# Mutating an antibody Fv against Pseudomonas QslA

## The starting design

The starting design is an antibody Fv modelled against a largely helical face of a LasR-specific antiactivator QslA domain-containing protein from Pseudomonas. Structures and effects on binding alike are computed predictions, with nothing measured.

Target: MRKDHLCSIPPADGHPGLELVWLEDCQPALDQGIACAECWLDRRNGYLWTAFILGREEQPSGHRQTAFDVGFLTRLQQRLMAIDR

Starting design: VH: DVQLQESGPSLVKPSQTLSLTCSVTGDSISSTVQSWIRKFPGNRLEYMGYVFPNGLTNYNPSLKSRISITRDTSKNQYYLDLNSVTTEDTATYYCANKVFQYWGQGTLVTVSA VL: DIVLTQSPATLSVTPGNSVSLSCRASQSIASFLHWYQQKSHESPRLLIKYTSSLESGIPSRFRGRGRGTRFRLSINSVETEDFGMYFCQQAVDEERTFGGGTKLEIK

Structure prediction before any mutation:
Amino acid sequence: MRKDHLCSIPPADGHPGLELVWLEDCQPALDQGIACAECWLDRRNGYLWTAFILGREEQPSGHRQTAFDVGFLTRLQQRLMAIDR
Amino acid sequence: DVQLQESGPSLVKPSQTLSLTCSVTGDSISSTVQSWIRKFPGNRLEYMGYVFPNGLTNYNPSLKSRISITRDTSKNQYYLDLNSVTTEDTATYYCANKVFQYWGQGTLVTVSA
Amino acid sequence: DIVLTQSPATLSVTPGNSVSLSCRASQSIASFLHWYQQKSHESPRLLIKYTSSLESGIPSRFRGRGRGTRFRLSINSVETEDFGMYFCQQAVDEERTFGGGTKLEIK
């Protein structure tokens, strides 16, 4: 039986982080999703959807792509919630 | 094993349309990003455009008035049309998938009278 | 527009020695840089994603480092199979521009 892997997204802008359990080590893909979201937020250049799709395509298929998605969207949500304060 | 193969004419006259086909095996083009890239004499690489899994396209702004990328998912093929070519479009044309993860062999297209 | 400048244009090396190839970006691209190898009569091959992540099957003698605007690809103990062209590519936006390449050749 494969061991479950604990992965985490750190808190940002005063909003809570997230811990997730995956069937494989998805922390690198999760981290890359966070990095891609931060990169787009920092540059604010080009379309967000293309940054997202191109970034996820560079991840291995399956759970790691989903982990990228979660990292990307969670970081955006954390930063968006900071704006609404 | 993902394999990509470019096909089409190796010689095109100025003002005509350059048309190429990429045939993909070992992966479905409906689930990945398909790309076209060209390499000019002198080794300069230039992305030309993408077709995304949902069928949307994105083109290099320098080409967007002349380029069209389409696909036929039932044949697992995607296509490049480049209109109104000049000798400056002479290059080796590559198709790629998963953005630029896997590349075809490349096909030299010469534009000359 | 992000311009990537690779140097040197040509690098001659005796097999067994180590080399370092440079890529400089005209503006910060964080860690969003990929490296490709293209040998004679072959297609480009992805070596490294995101500055330092080696692709599956790439020998550990290849190492990438850098951040911001300055990046390097190192090859420890160059082997005869390593000769060819090396390109950097920015992955920070959809245009995915490439550097002009460095030719690695036998001394």

Each chain is numbered sequentially. H: and L: mark the binder's heavy and light chains, and unprefixed residues belong to the target.

CDR-H2 covers a mostly nonpolar patch formed by Trp49, Thr50, Ile53 and Leu54, while L:Phe32 rests on Ala35, Cys36 and Cys39. H:Val33 and H:Val99 lie against Glu57. Salt bridges join L:Arg96 to Glu58 and L:Asp93 to Arg43. Each mutant is built on and compared with the working design, the best so far.

## H:K98Y and L:F32M

With H:K98Y and L:F32M, the working design is predicted to remain much the better binder. H:Lys98 donates a hydrogen bond to the Gln59 backbone, and L:Phe32 covers Ala35, Cys36 and Cys39. The mutant cannot be placed reliably, so the cost of losing the amine cannot be separated from that of losing the ring.

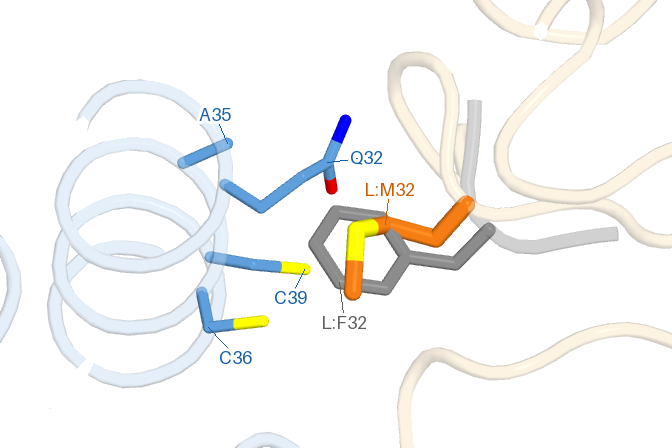
L:F32M beside Gln32, Ala35, Cys36 and Cys39, with the old side chain gray, the new one orange and target residues blue. Throughout, dashed lines are the polar contacts of just the one model drawn; the text counts only contacts that most of the models share.

## H:F52L and L:R96S

With H:F52L and L:R96S, the Fv is expected to bind far less avidly, and its position becomes uncertain. Leucine offers less surface than phenylalanine to the patch from Trp49 to Leu54, and serine cannot replace the salt bridge to Glu58. Either loss could be responsible.

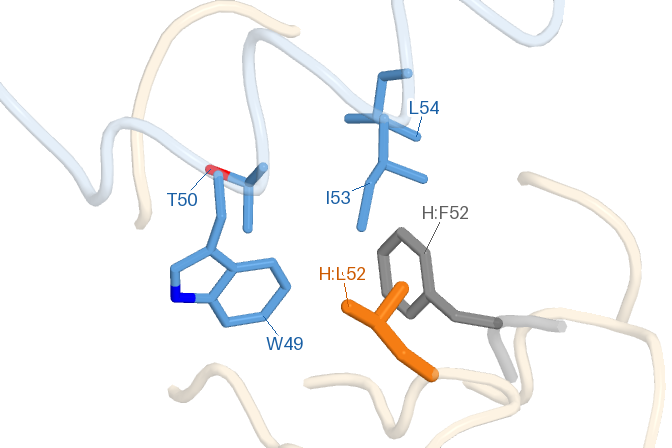
H:F52L near Trp49, Thr50, Ile53 and Leu54.

## H:F52D, H:K98Y, L:F32L and L:E94H

The mutant bearing H:F52D, H:K98Y, L:F32L and L:E94H falls far below the working design in predicted binding, with no dependable placement. Aspartate brings charge to a nonpolar patch, a plausible penalty. However, the Gln59 bond, the packing of L:Phe32 and the L:Glu94 bond to Thr50 are all at stake too.

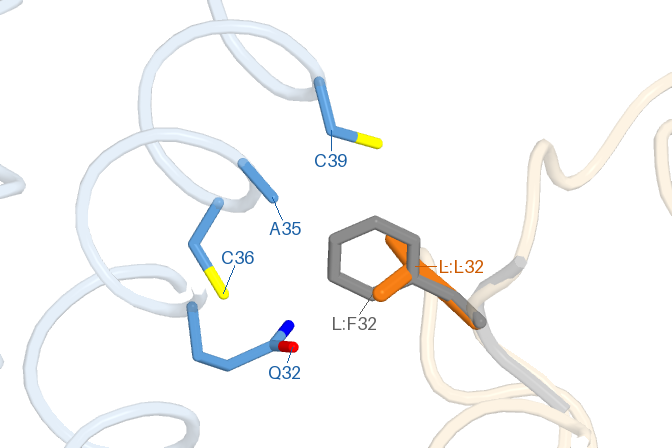
L:F32L laid onto the earlier design's pose, beside Gln32, Ala35, Cys36 and Cys39.

## H:V33F and L:R96N

Introduced together, H:V33F and L:R96N are a large setback for predicted binding and leave the docking unresolved. H:Val33 sits close enough to Glu57 to bond through its backbone, so a ring may crowd it. Neutral asparagine also gives up the charge pairing with Glu58.

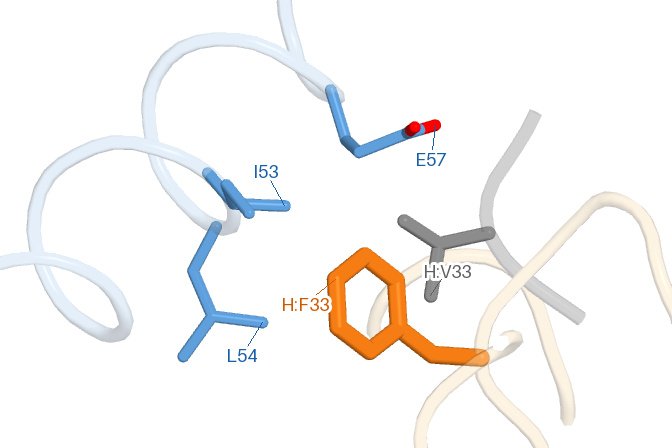
H:V33F near Ile53, Leu54 and Glu57.

## L:Q27E and L:K49L

The mutant with L:Q27E and L:K49L is a better predicted binder than the working design. In CDR-L1, glutamate turns a hydrogen bond with Arg43 into a salt bridge. In the framework, leucine gives up the lysine's bond to the Glu58 backbone and only grazes that residue. The new charge pair may outweigh that loss, though neither mutation is tested alone. Both are carried forward.

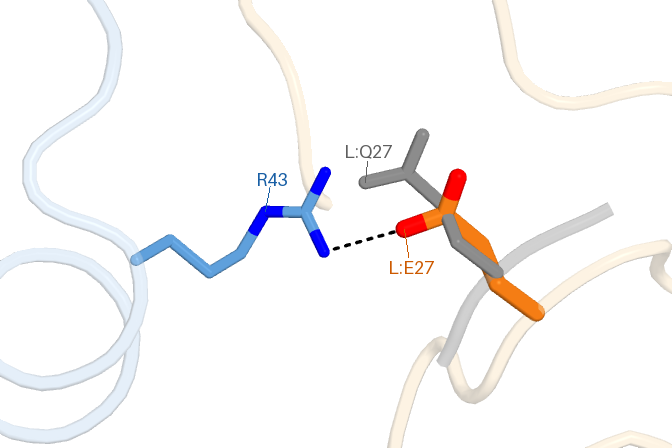
L:Q27E beside Arg43.

## H:P53V, L:E27N, L:S28Y and L:F32L

If H:P53V, L:E27N, L:S28Y and L:F32L are made, the Fv is expected to bind better. L:Tyr28 packs on Cys39, whereas the serine only brushed Arg43. The smaller L:Leu32 releases Cys39 and covers Gln32, Ala35 and Cys36. L:Asn27 rests against Arg43 without a salt bridge, and H:Val53 loses the proline's faint contact with Ile53.

Elsewhere, H:Tyr50 and H:Asn58 replace H:Phe52 on Thr50, the asparagine adding a hydrogen bond, while L:His34 loses its packing on Glu58 and L:Tyr50 its bond to it. The gain may reflect better coverage of Cys39 and Thr50, but no mutation can be singled out. All four enter the working design.

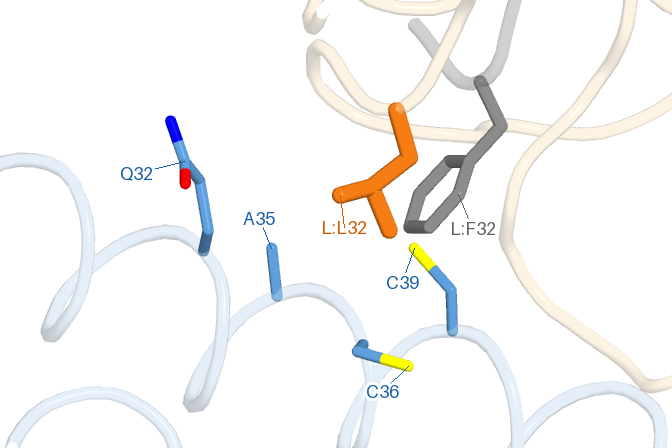
L:F32L against Gln32, Ala35, Cys36 and Cys39.

## H:L56P and L:I29P

With H:L56P and L:I29P, the working design stays far ahead in predicted binding, and the mutant finds no convincing placement. H:Leu56 packs on Trp49, while L:Ile29 hardly reaches Cys39. Proline restricts the backbone and removes an amide hydrogen, so either loop may be distorted.

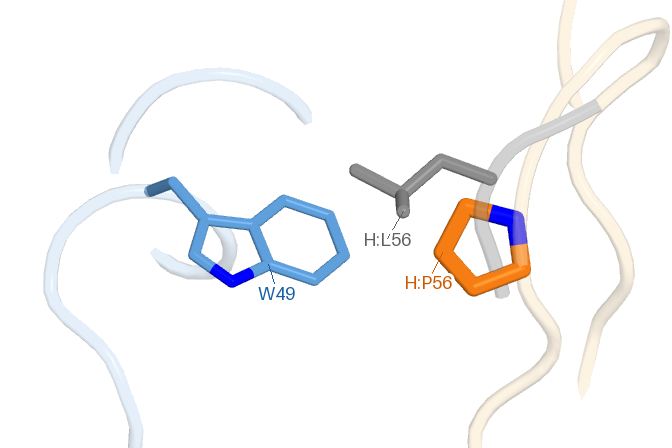
H:L56P beside Trp49.

## L:L49R and L:E94R

With L:L49R and L:E94R, the Fv may well bind less avidly, according to the prediction. L:Arg49 restores a bond to the Glu58 backbone. L:Glu94, however, packs on Gly46 and Thr50 and bonds to the Tyr47 backbone, whereas arginine only skims Thr50 and Leu54. H:Lys98 also lets go of Glu57. These losses seem to outweigh the gains, which include an L:Asp93 salt bridge to Arg43.

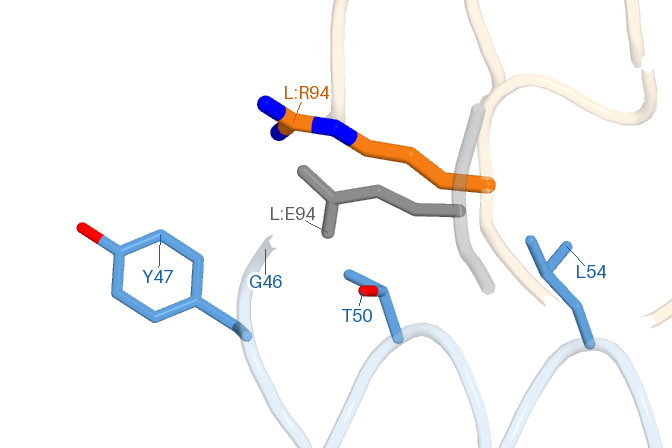
L:E94R near Gly46, Tyr47, Thr50 and Leu54.

## H:V99I and L:L32Q

The mutant bearing H:V99I and L:L32Q underperforms the working design by a wide predicted margin. In CDR-H3, isoleucine keeps the valine's contacts with Leu54, Glu57 and Glu58. Polar L:Gln32 retains little of the leucine's packing on Gln32, Ala35 and Cys36, making it the likelier cause, although contacts with Thr50 also weaken.

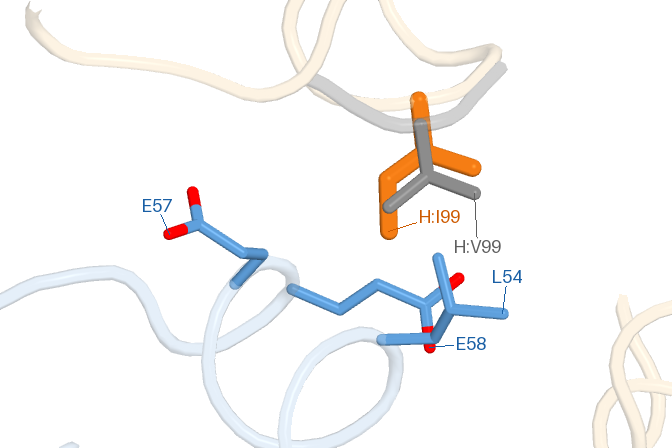
H:V99I against Leu54, Glu57 and Glu58.

## H:K98L and H:V99L

H:K98L and H:V99L are a major setback for modelled binding and yield no trustworthy complex. In the working design, H:Lys98 bonds to the Glu57 and Gln59 backbones, which a leucine side chain cannot do. The longer, differently branched H:Leu99 may also fit poorly against Leu54, Glu57 and Glu58.

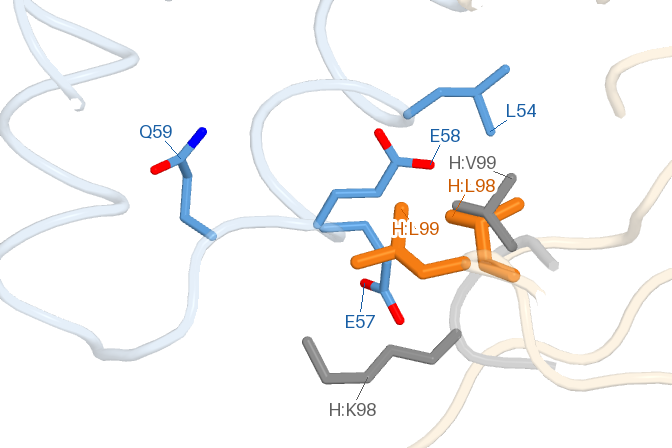
H:K98L and H:V99L laid onto the earlier design's pose, near Leu54, Glu57, Glu58 and Gln59.

## L:N27Q, L:Y28S, L:D93N and L:E95H

The mutant with L:N27Q, L:Y28S, L:D93N and L:E95H is a worse predicted binder than the working design. The two CDR-L1 reversions give up packing on Arg43 and Cys39. In CDR-L3, both acids hydrogen-bond to Asn45, and neither replacement does. L:Ser53 gains a bond to Gln32, apparently too little to compensate.

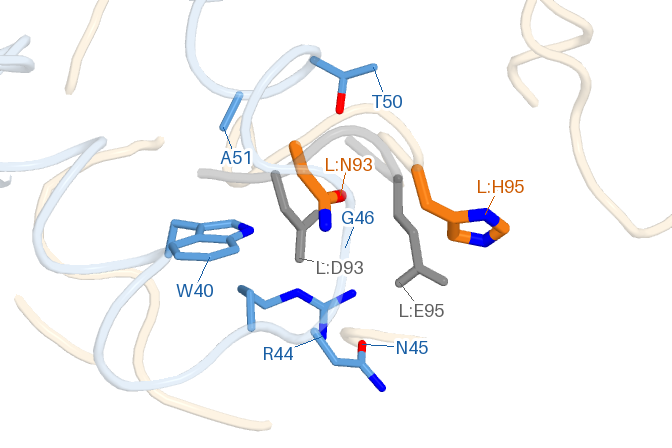
L:D93N and L:E95H near Trp40, Arg44, Asn45, Gly46, Thr50 and Ala51.

## H:V33I, H:L56A, H:N58K and L:Y50R

If H:V33I, H:L56A, H:N58K and L:Y50R are made, the Fv is predicted to bind much worse. H:Ile33 adds contact with Leu54, but H:Ala56 no longer reaches Trp49. H:Lys58 lies along Tyr47, Trp49 and Thr50 without the asparagine's hydrogen bond. L:Arg50 trades a bond to Gln59 for bonds to Gln32 and the Glu58 backbone. With contacts both gained and lost, the size of the drop is not readily explained.

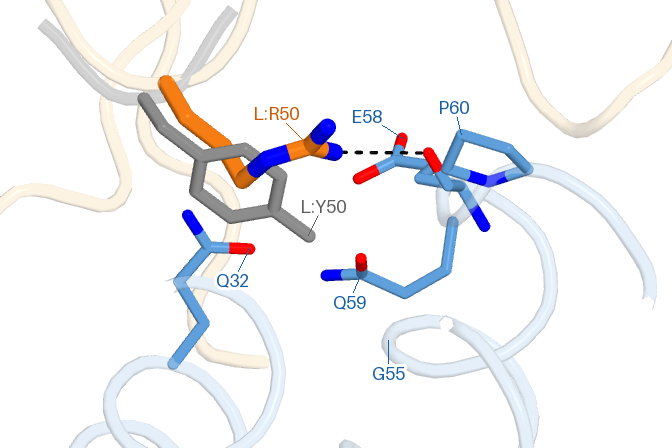
L:Y50R near Gln32, Gly55, Glu58, Gln59 and Pro60.

## H:Y50L and H:N58V

With H:Y50L and H:N58V, the working design is expected to remain the better binder. H:Leu50 keeps Leu54 but not Thr50, and H:Val58 shifts to Trp49, having no polar group to bond with the threonine. L:Glu94 also loses its hold on Gly46 and Tyr47. The pattern suggests that Thr50 benefits from a polar partner.

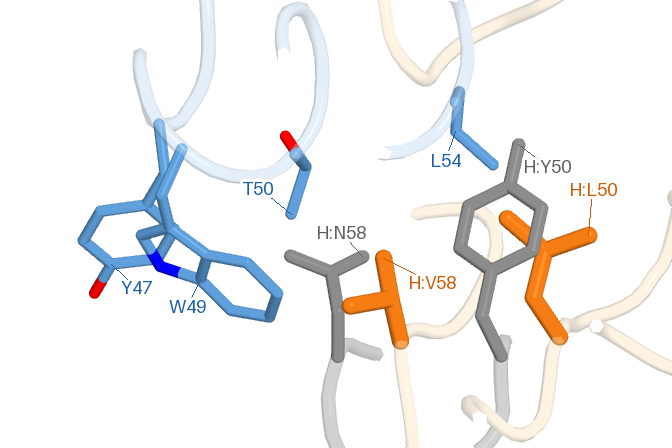
H:N58V and H:Y50L near Tyr47, Trp49, Thr50 and Leu54.

## H:V33E, H:L56V, L:L49I and L:E95D

With H:V33E, H:L56V, L:L49I and L:E95D, the Fv is modelled to bind far less avidly. H:Glu33 loses the backbone bond to Glu57 and sets a negative charge beside it, a likely repulsion. The shorter L:Asp95 misses Asn45. H:Val56 still packs on Trp49, and L:Ile49 stays peripheral, so these two look less costly.

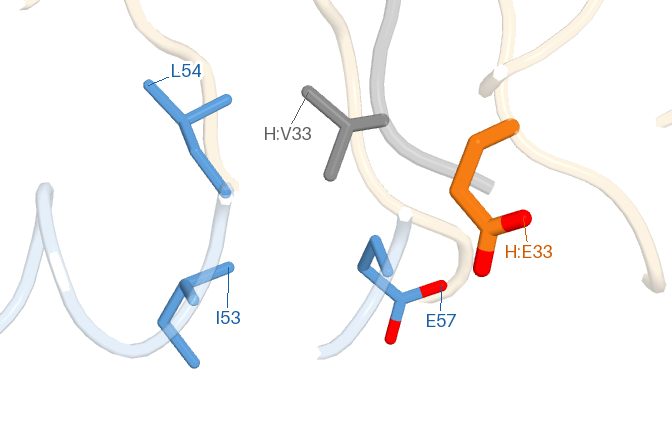
H:V33E near Ile53, Leu54 and Glu57.

## H:N58S and L:Y50L

The mutant bearing H:N58S and L:Y50L trails the working design badly in predicted binding, and its orientation is unclear. Serine may be too short to inherit the asparagine's bond to Thr50. Leucine lacks the ring that L:Tyr50 lays on Gln32 and cannot hydrogen-bond to Gln59.

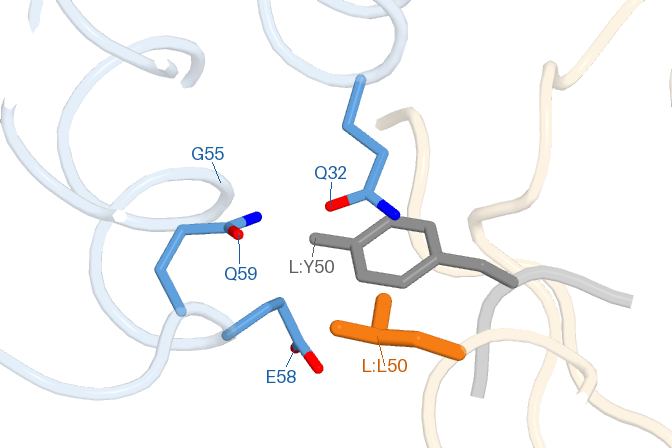
L:Y50L near Gln32, Gly55, Glu58 and Gln59.

## H:T57F, H:V99L, L:A91I and L:V92T

Together, H:T57F, H:V99L, L:A91I and L:V92T are a severe setback for predicted binding, with no settled arrangement on the target. H:Thr57 and L:Ala91 make only glancing contacts, yet may lack room for bulkier residues. Threonine adds polarity where L:Val92 packs on Cys39 and Trp40. H:V99L again accompanies a large drop, but is never isolated.

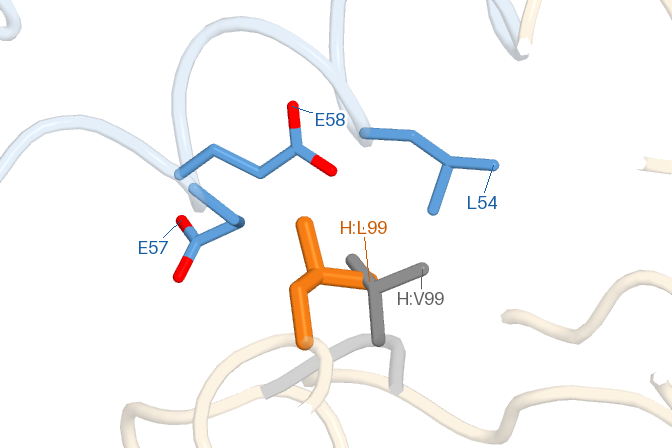
H:V99L near Leu54, Glu57 and Glu58.

## H:K98Q and L:D93L

The mutant with H:K98Q and L:D93L is a far worse predicted binder and cannot be docked with confidence. Glutamine can donate hydrogen bonds but lacks the lysine's reach and charge near Glu57 and Gln59. Leucine cannot keep the aspartate's bond to Asn45. Either could matter.

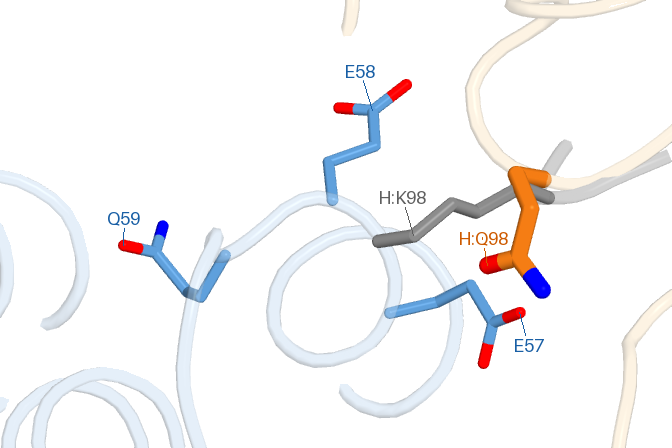
H:K98Q laid onto the earlier design's pose, near Glu57, Glu58 and Gln59.

## H:L56V, L:V92A, L:E94D and L:R96F

If H:L56V, L:V92A, L:E94D and L:R96F are made, the Fv is expected to bind much worse, with no reliable placement. The first three shorten side chains that meet Trp49, Cys39 and Trp40, and the Gly46–Tyr47 loop, respectively. Phenylalanine removes the salt bridge to Glu58, a plausible contributor given the large drops in the other mutants lacking L:Arg96.

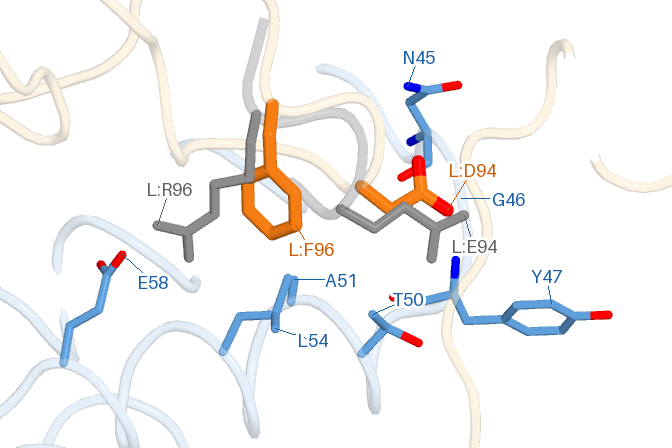
L:E94D and L:R96F laid onto the earlier design's pose, near Asn45, Gly46, Tyr47, Thr50, Ala51, Leu54 and Glu58.

## The final design

The best design carries H:P53V, L:Q27N, L:S28Y, L:F32L and L:K49L. It is predicted to bind better than the start, with moderate confidence in the modelled interface.

Final design: VH: DVQLQESGPSLVKPSQTLSLTCSVTGDSISSTVQSWIRKFPGNRLEYMGYVFVNGLTNYNPSLKSRISITRDTSKNQYYLDLNSVTTEDTATYYCANKVFQYWGQGTLVTVSA VL: DIVLTQSPATLSVTPGNSVSLSCRASNYIASLLHWYQQKSHESPRLLILYTSSLESGIPSRFRGRGRGTRFRLSINSVETEDFGMYFCQQAVDEERTFGGGTKLEIK

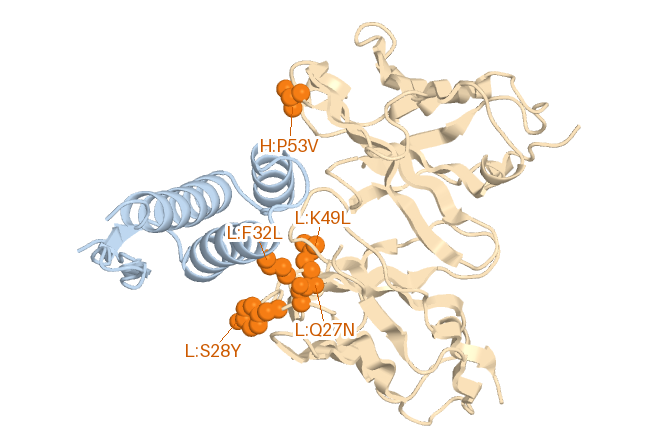
The final complex, with the target pale blue, the binder pale orange and side chains that differ from the start as orange spheres.

## What the target wants from a binder

Every mutant combines mutations, so these preferences are inferences. Around Glu57, Glu58 and Gln59, the predictions favor positive, hydrogen-bonding side chains at H:Lys98 and L:Arg96, supported by L:His34 and L:Tyr50, with compact valines at H:33 and H:99.

The patch from Trp49 to Leu54 suits the aromatic and aliphatic cover of H:Tyr50, H:Phe52 and H:Leu56, with H:Asn58 bonding to Thr50. The helix from Gln32 to Trp40 suits packing by L:Tyr28, L:Leu32 and L:Val92. The loop from Asn45 to Tyr47 pairs with the acids L:Asp93, L:Glu94 and L:Glu95. A salt bridge to Arg43 appears dispensable.

The predictions disfavor removing either key positive charge, placing an acid beside Glu57, putting polar groups on the nonpolar patches, shortening the side chains that reach Thr50 and Asn45, and inserting proline into the contact loops.